A histidine on a helix, with a proline about one turn away, marks the binding site on this target, the stress responsive A/B barrel domain from Proteinivoraceae. The binder is a nanobody, numbered sequentially along its chain. Every structure and binding change here comes from computation, and none was observed in an experiment.

Target: MIKHVVMFKLEEPTEENLKGAKELILAMFGKIEGLNSLEVGINVVESPRAYDLVLISTHENLEALKNYATHPVHLPVVEHMRKICKSIVSVDFEIE

Starting nanobody: EVQLVESGGGLVQAGGSLRLSCVASGISISNHFLAWYRQPPGNERDWVATIFKGQPAYADSVKGRFTVSRDNAKNTLYLQMNSLEPEDTATYYCWDLKEAIWGQGTLVTVSS

Here is the predicted structure of the unmutated complex.
Amino acid sequence: MIKHVVMFKLEEPTEENLKGAKELILAMFGKIEGLNSLEVGINVVESPRAYDLVLISTHENLEALKNYATHPVHLPVVEHMRKICKSIVSVDFEIE
Amino acid sequence: EVQLVESGGGLVQAGGSLRLSCVASGISISNHFLAWYRQPPGNERDWVATIFKGQPAYADSVKGRFTVSRDNAKNTLYLQMNSLEPEDTATYYCWDLKEAIWGQGTLVTVSS
């Protein structure tokens, strides 16, 4: 299985905007084949290196992750997130 | 019963403007993630714009020319298209993430 972790830093990290971004990302769940789990967390510890929001998902394999990345449900969501964030970083790794 | 219906398409000369409407029925779209897509003749559907909680986003090809907006009282999504070019010729669709539904489309033809 593949674990996909994405961290977002919003241009305007207000409570309303963070809650909205979380809601938007979670709305993809159940609409993409091969997306096994999806979790979104809002940061609660402020520091100079902290990001604002994290997406954590699991996928059956690298093929499923690729299908997720190009899926019609995912595409408009990722493009929207790109426009409202000043930084997005990610790590993808194997798990059992 | 849940439907999205696009309108406002037509023939327009290059440099002209059109405003597309997408009216929802059977649901309220006030808090939904909504998108405009377009399908040029003989091509796949391309993302155009999104709006969620008053925050719009645009494809690079339409930024500065198109404006997406929503009127919650009319349960309607809009796309204002200015400075139209022949490559904007397409069938335009609205899409609702929460319901996972498309409208029927409205044809926009931009002539030289």

At the start, binder F33 lies against target L24, P76, V77 and H80, while binder T50 hydrogen-bonds to H80. Binder F52 and K53 meet a second helix at target G20, E23 and L24. Each mutant is compared with the working design, the best so far, and its substitutions are kept only if it takes over that role.

## Mutant 1

Does F33M + T50S + P56R + L97P strengthen binding to the target?

Result: No, predicted binding gets far weaker. The model cannot place this mutant reliably. It gives up the broadly packed ring of binder F33 and the leucine that touches target A27, while proline restricts the CDR3 backbone. Any of the substitutions could be responsible.

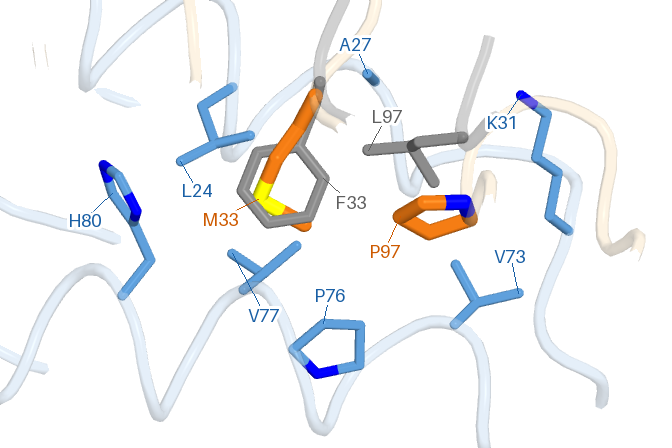
F33M and L97P near target L24, A27, P76 and H80, with old side chains gray, new ones orange and target residues blue. Here and below, any dashes link polar atoms that lie close in one sampled model; a bond that most other predictions lack is treated as absent in the text.

## Mutant 2

Is the interaction likely to be reinforced by T50I + F52R + K53R + L97P?

Result: No, it is predicted to be severely undermined. No dependable pose emerges. Isoleucine cannot make binder T50's hydrogen bond to target H80, and arginine puts a charge where binder F52 covers target G20 and L24, but the effects cannot be separated.

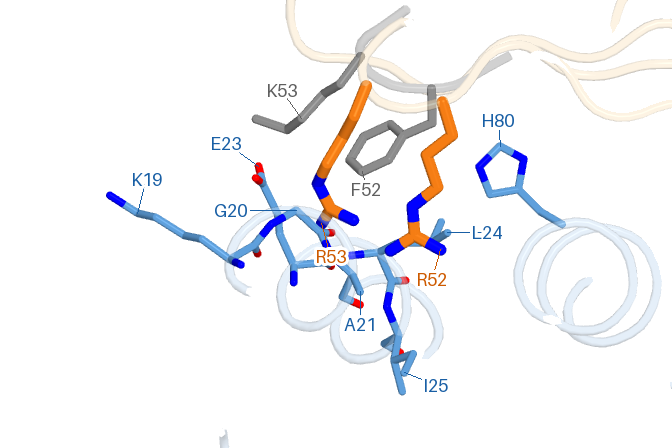
F52R and K53R laid onto the earlier pose, near target G20, E23 and L24.

## Mutant 3

Is the nanobody a worse binder after A100D?

Result: No, it is predicted to bind about the same. Binder A100, in CDR3, only grazes target K31. Aspartate lies more closely against that lysine, yet forms no salt bridge despite the opposite charges. The working design keeps alanine.

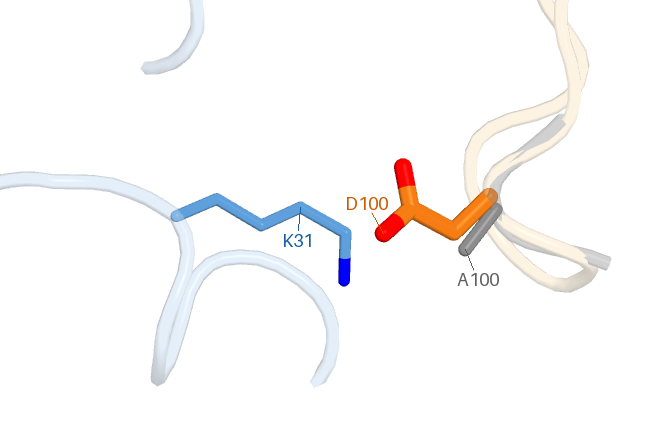
A100D beside target K31, with the old binder laid onto the new pose.

## Mutant 4

Does Q55N + P56Q + A57Q + W95M improve or worsen binding?

Result: It worsens predicted binding greatly. Binder Q55 had touched target I84, A57 had sat against target H80 and K83, and W95 had covered target V73 and P76. With both CDR2 and CDR3 altered and no trustworthy pose, the cause stays open.

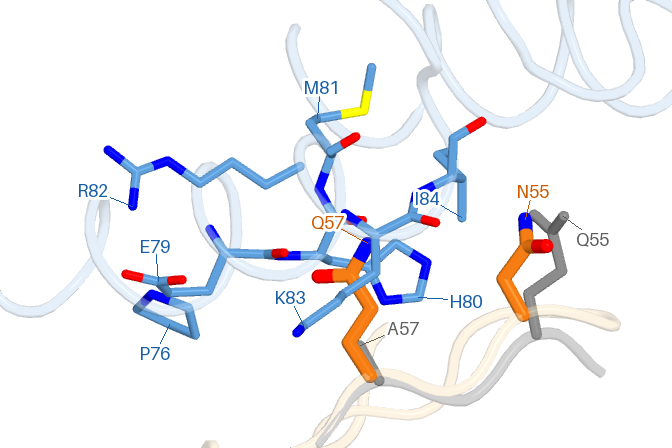
A57Q and Q55N laid onto the earlier pose, near target H80, K83 and I84.

## Mutant 5

If the binder carried W95M alone, would its binding get stronger?

Result: No, it is predicted to weaken instead. The mutant's position on the target is uncertain. Tryptophan offers target V73 and P76 a broad, rigid face, which a slim, flexible methionine probably cannot replace.

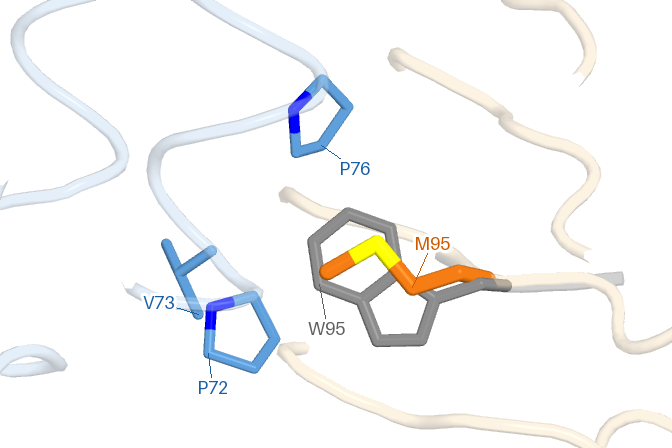
W95M near target P72, V73 and P76.

## Mutant 6

Does T50Q strengthen binding?

Result: No, predicted binding gets weaker. Binder T50, in CDR2, fits against target P76 and H80. Glutamine can also hydrogen-bond, but may be too long for this space. That remains an inference, since the model settles on no clear arrangement.

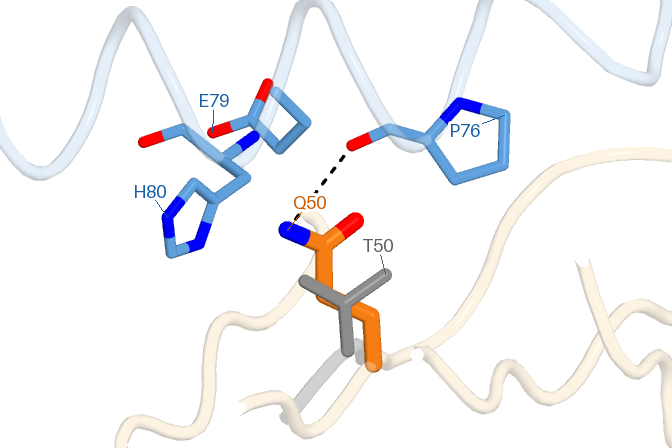
T50Q near target P76, E79 and H80.

## Mutant 7

Is the interaction likely to be reinforced by F52R alone?

Result: No, it is predicted to be badly undermined, and no reliable pose is found. Target G20 has no side chain, leaving a flat patch beside L24 that suits the binder's ring. A flexible, charged arginine probably covers it poorly, even with acidic target E23 nearby.

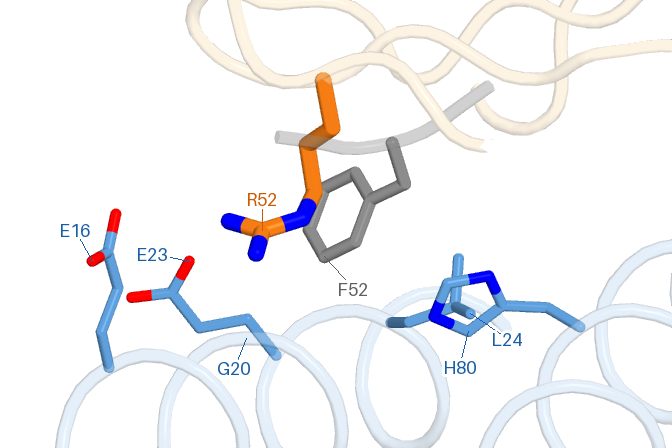
F52R near target G20, E23 and L24.

## Mutant 8

Is the nanobody a worse binder after F33Y + T50S + F52Y + Y58H?

Result: Yes, it is predicted to bind far worse. Both phenylalanines gain a hydroxyl, threonine loses a methyl, and binder Y58, which only brushes target K83, shrinks. A hydroxyl at binder 33 might be awkward among target L24, P76 and V77, but this mutant has no dependable pose and isolates nothing.

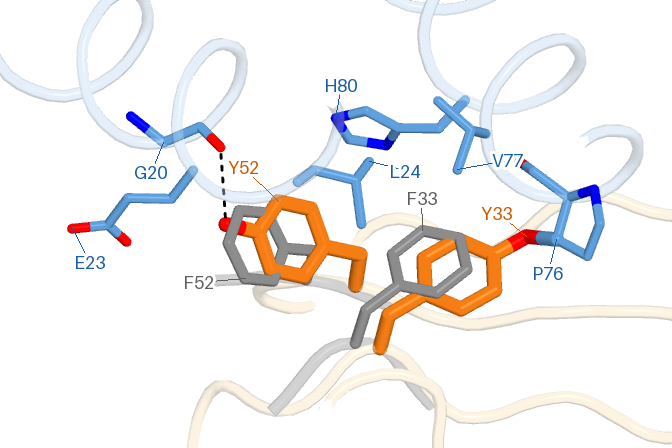
F33Y and F52Y near target G20, L24, V77 and H80.

## Mutant 9

Does F33R + T50N + I51S + Y58K improve or worsen binding?

Result: It worsens predicted binding sharply, leaving the complex poorly defined. Binder I51 and Y58 had hardly touched the target, whereas F33 had filled a largely nonpolar patch. Burying a charge there is a plausible cost, though the other substitutions may contribute.

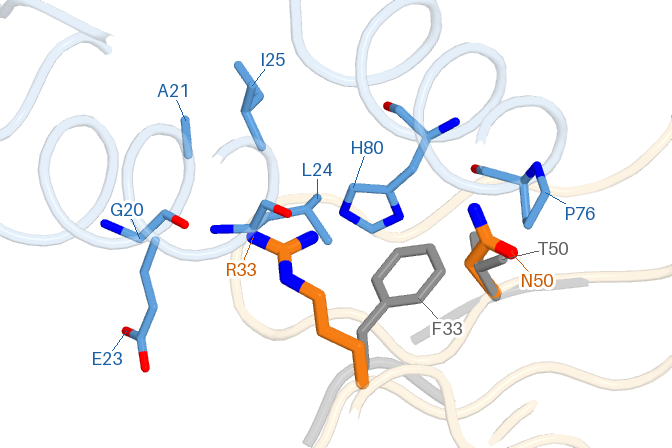
F33R and T50N laid onto the earlier pose, near target L24, P76 and H80.

## Mutant 10

If the binder carried P56Q alone, would its binding get stronger?

Result: Yes, it is predicted to get stronger. Both residues at binder 56 merely graze target H80, so contacts do not explain the gain. Removing proline may let CDR2 settle more comfortably. P56Q enters the working design.

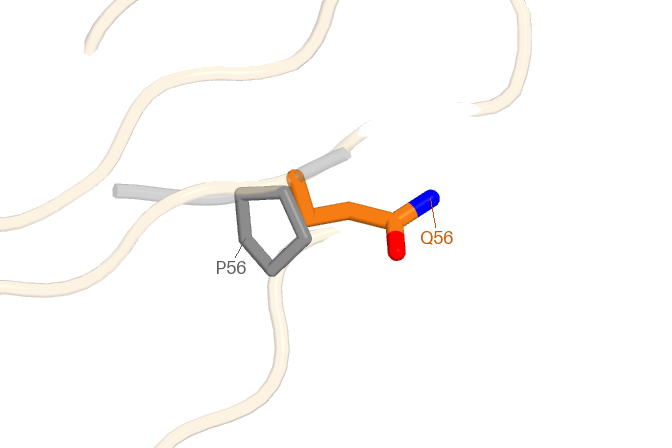
P56Q, with no target residue close enough to be drawn.

## Mutant 11

Does F52L strengthen binding?

Result: No, predicted binding gets weaker. In the working design, binder F52 spans target G20, E23 and L24, while leucine reaches only L24. Binder A100 moves against target K31, apparently without compensating. Being hydrophobic seems insufficient at position 52 without a ring's breadth.

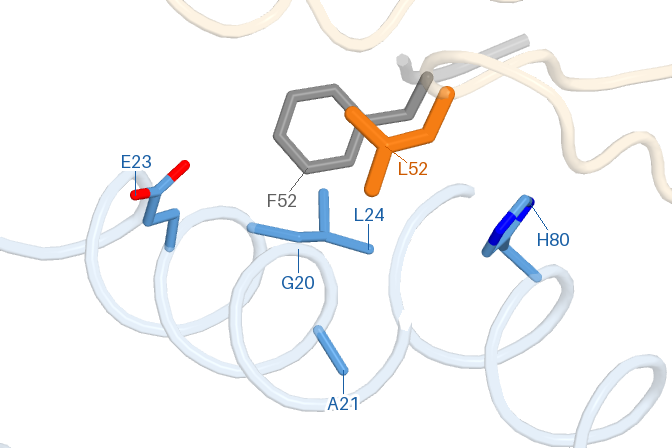
F52L near target G20, E23 and L24.

## Mutant 12

Is the interaction likely to be reinforced by A35W?

Result: No, it is predicted to be heavily undermined. Binder A35 only just reaches target P76, but light contact need not mean spare room. Tryptophan may crowd the neighbouring binder side chains or push the target away, and the model finds no convincing placement.

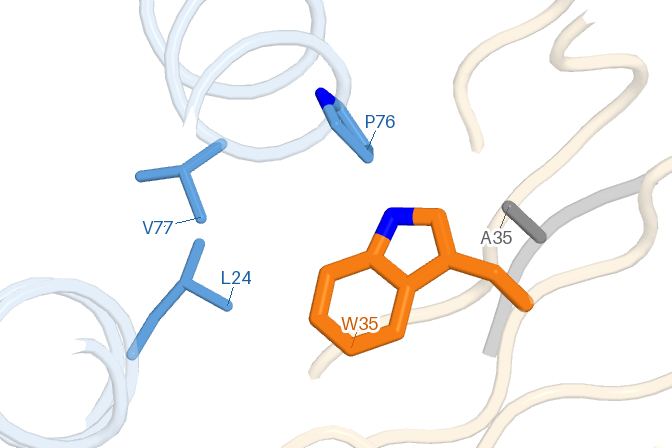
A35W near target L24, P76 and V77.

## Mutant 13

Is the nanobody a worse binder after A57G?

Result: Yes, it is predicted to bind far worse, with no reliable pose. The methyl of binder A57 rests against target H80 and K83. Glycine removes it and makes the backbone more flexible, and either effect could explain the loss.

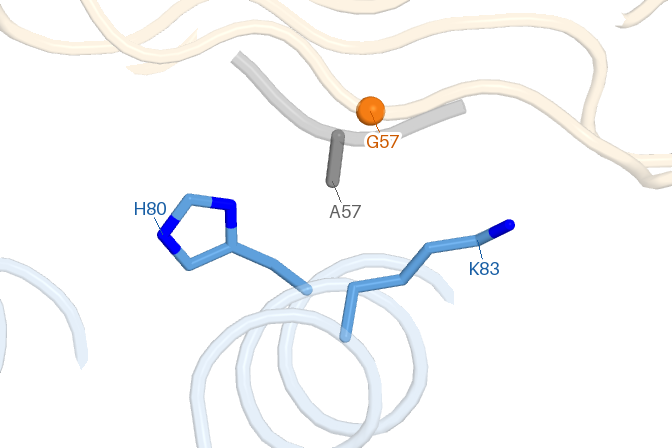
A57G near target H80 and K83.

## Mutant 14

Does T50S alone improve or worsen binding?

Result: It worsens predicted binding. Serine keeps both the hydrogen bond and the packing with target H80, but binder F33 loses touch with target V77. Threonine's methyl may help hold the surrounding side chains in place, so a hydroxyl alone seems not to be enough.

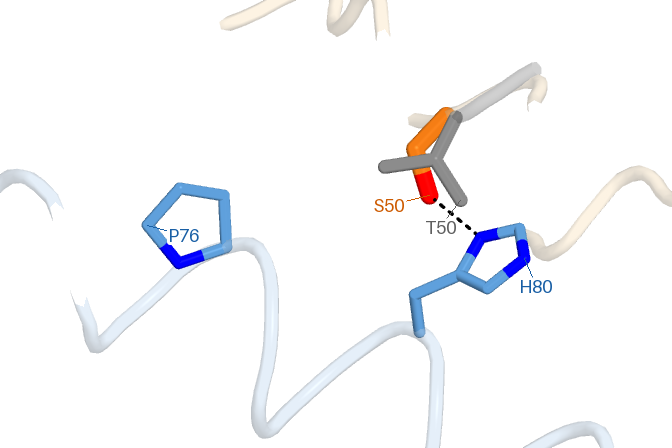
T50S near target P76 and H80.

## Mutant 15

If the binder carried F52V, would its binding get stronger?

Result: No, it is predicted to weaken greatly instead. The model cannot dock it with confidence. Valine is shorter than leucine and presumably covers even less of target G20, E23 and L24, which fits the larger loss.

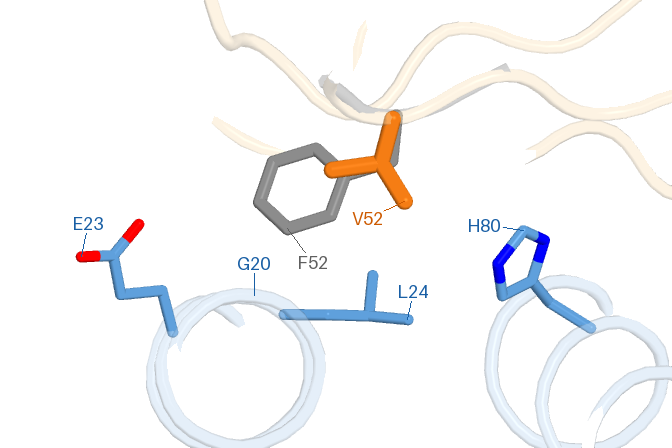
F52V near target G20, E23 and L24.

## Mutant 16

Does F52Y + K53R + Q55N + A57V strengthen binding?

Result: Yes, it strengthens predicted binding. Binder Y52 keeps a ring on target G20 and L24, reaches H80 and hydrogen-bonds to the backbone of G20. Binder R53 retains the salt bridge to target E23 and also touches G20. Binder N55 meets target H80, where glutamine had met I84, and V57 adds target E79 to alanine's contacts.

Nearby, binder T50 trades its hydrogen bond to target H80 for packing on P76, so that bond appears dispensable. In the framework, binder Y37 leaves target P76 and hydrogen-bonds to the backbone of P72, while W47 shifts from target K83 to L75. No single substitution can take the credit, and all four join the working design.

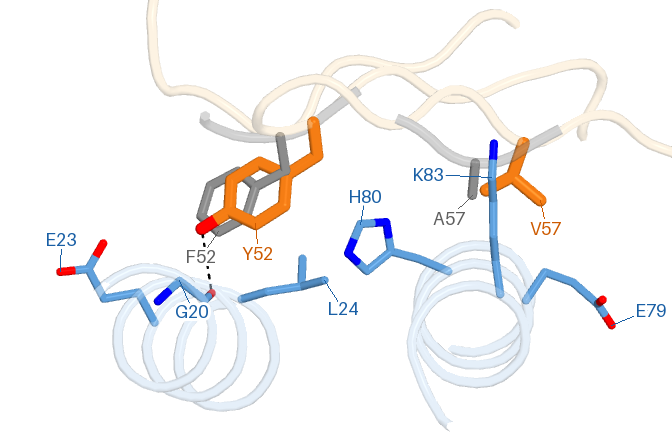
F52Y and A57V near target G20, L24, E79, H80 and K83.

## Mutant 17

Is the interaction likely to be reinforced by Y52D + R53Y + N55S + K98R?

Result: No, it is predicted to be severely undermined, and no credible pose remains. Aspartate replaces the binder's ring with a negative charge near target E23, and tyrosine cannot keep the salt bridge to that glutamate. Both are plausible causes, although the substitutions near target H80 and K31 may also matter.

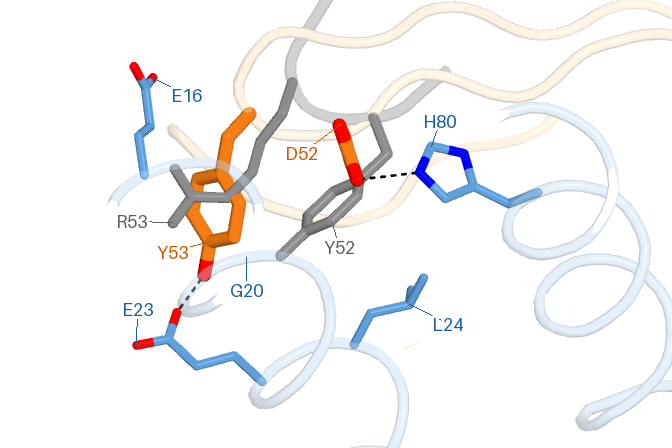
Y52D and R53Y near target G20, E23 and L24.

## Mutant 18

Is the current working design a worse binder after A100D?

Result: No, it is predicted to bind better. Alanine and aspartate now both rest on target K31, so the contacts leave the gain unexplained, though charge attraction may help. The same substitution was neutral in the starting nanobody, which suggests its value depends on the rest of the design. A100D is kept.

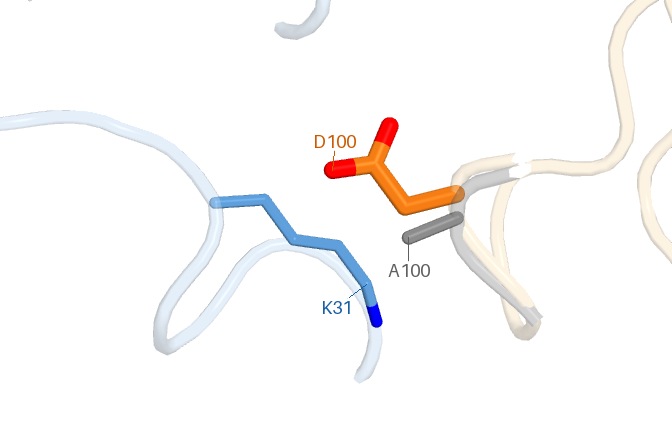
A100D beside target K31.

## What the predictions favor

The best design overall is mutant 18, carrying F52Y + K53R + Q55N + P56Q + A57V + A100D. It is predicted to bind far better than the start, with moderate confidence in the modelled interface.

Final nanobody: EVQLVESGGGLVQAGGSLRLSCVASGISISNHFLAWYRQPPGNERDWVATIYRGNQVYADSVKGRFTVSRDNAKNTLYLQMNSLEPEDTATYYCWDLKEDIWGQGTLVTVSS

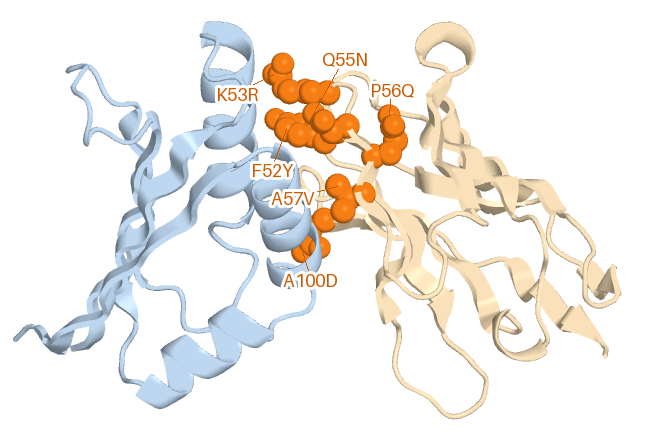
The final complex, with the target pale blue, the binder pale orange and side chains that differ from the start as orange spheres.

The predictions favor broad rings on this target's helices. Binder 52 needs phenylalanine or tyrosine over target G20 and L24, and binder 95 prefers tryptophan to methionine beside target V73. Binder F33 spans target L24, P76, V77 and H80, though it was never replaced alone. Framework Y37 and W47 complete the contact around target P72, L75 and P76.

Near target P76 and H80, compact side chains are favored: threonine at binder 50, alanine at 35, and alanine or valine at 57. Glutamine is preferred to proline at 56. At the edges, the best design sets a positive residue at binder 53 against target E23 and aspartate at 100 against target K31, which also forms backbone hydrogen bonds with binder L97 and K98.

The models argue against a charged or smaller aliphatic residue at binder 52, tryptophan at 35, glycine at 57, and either trimming or lengthening the threonine at 50.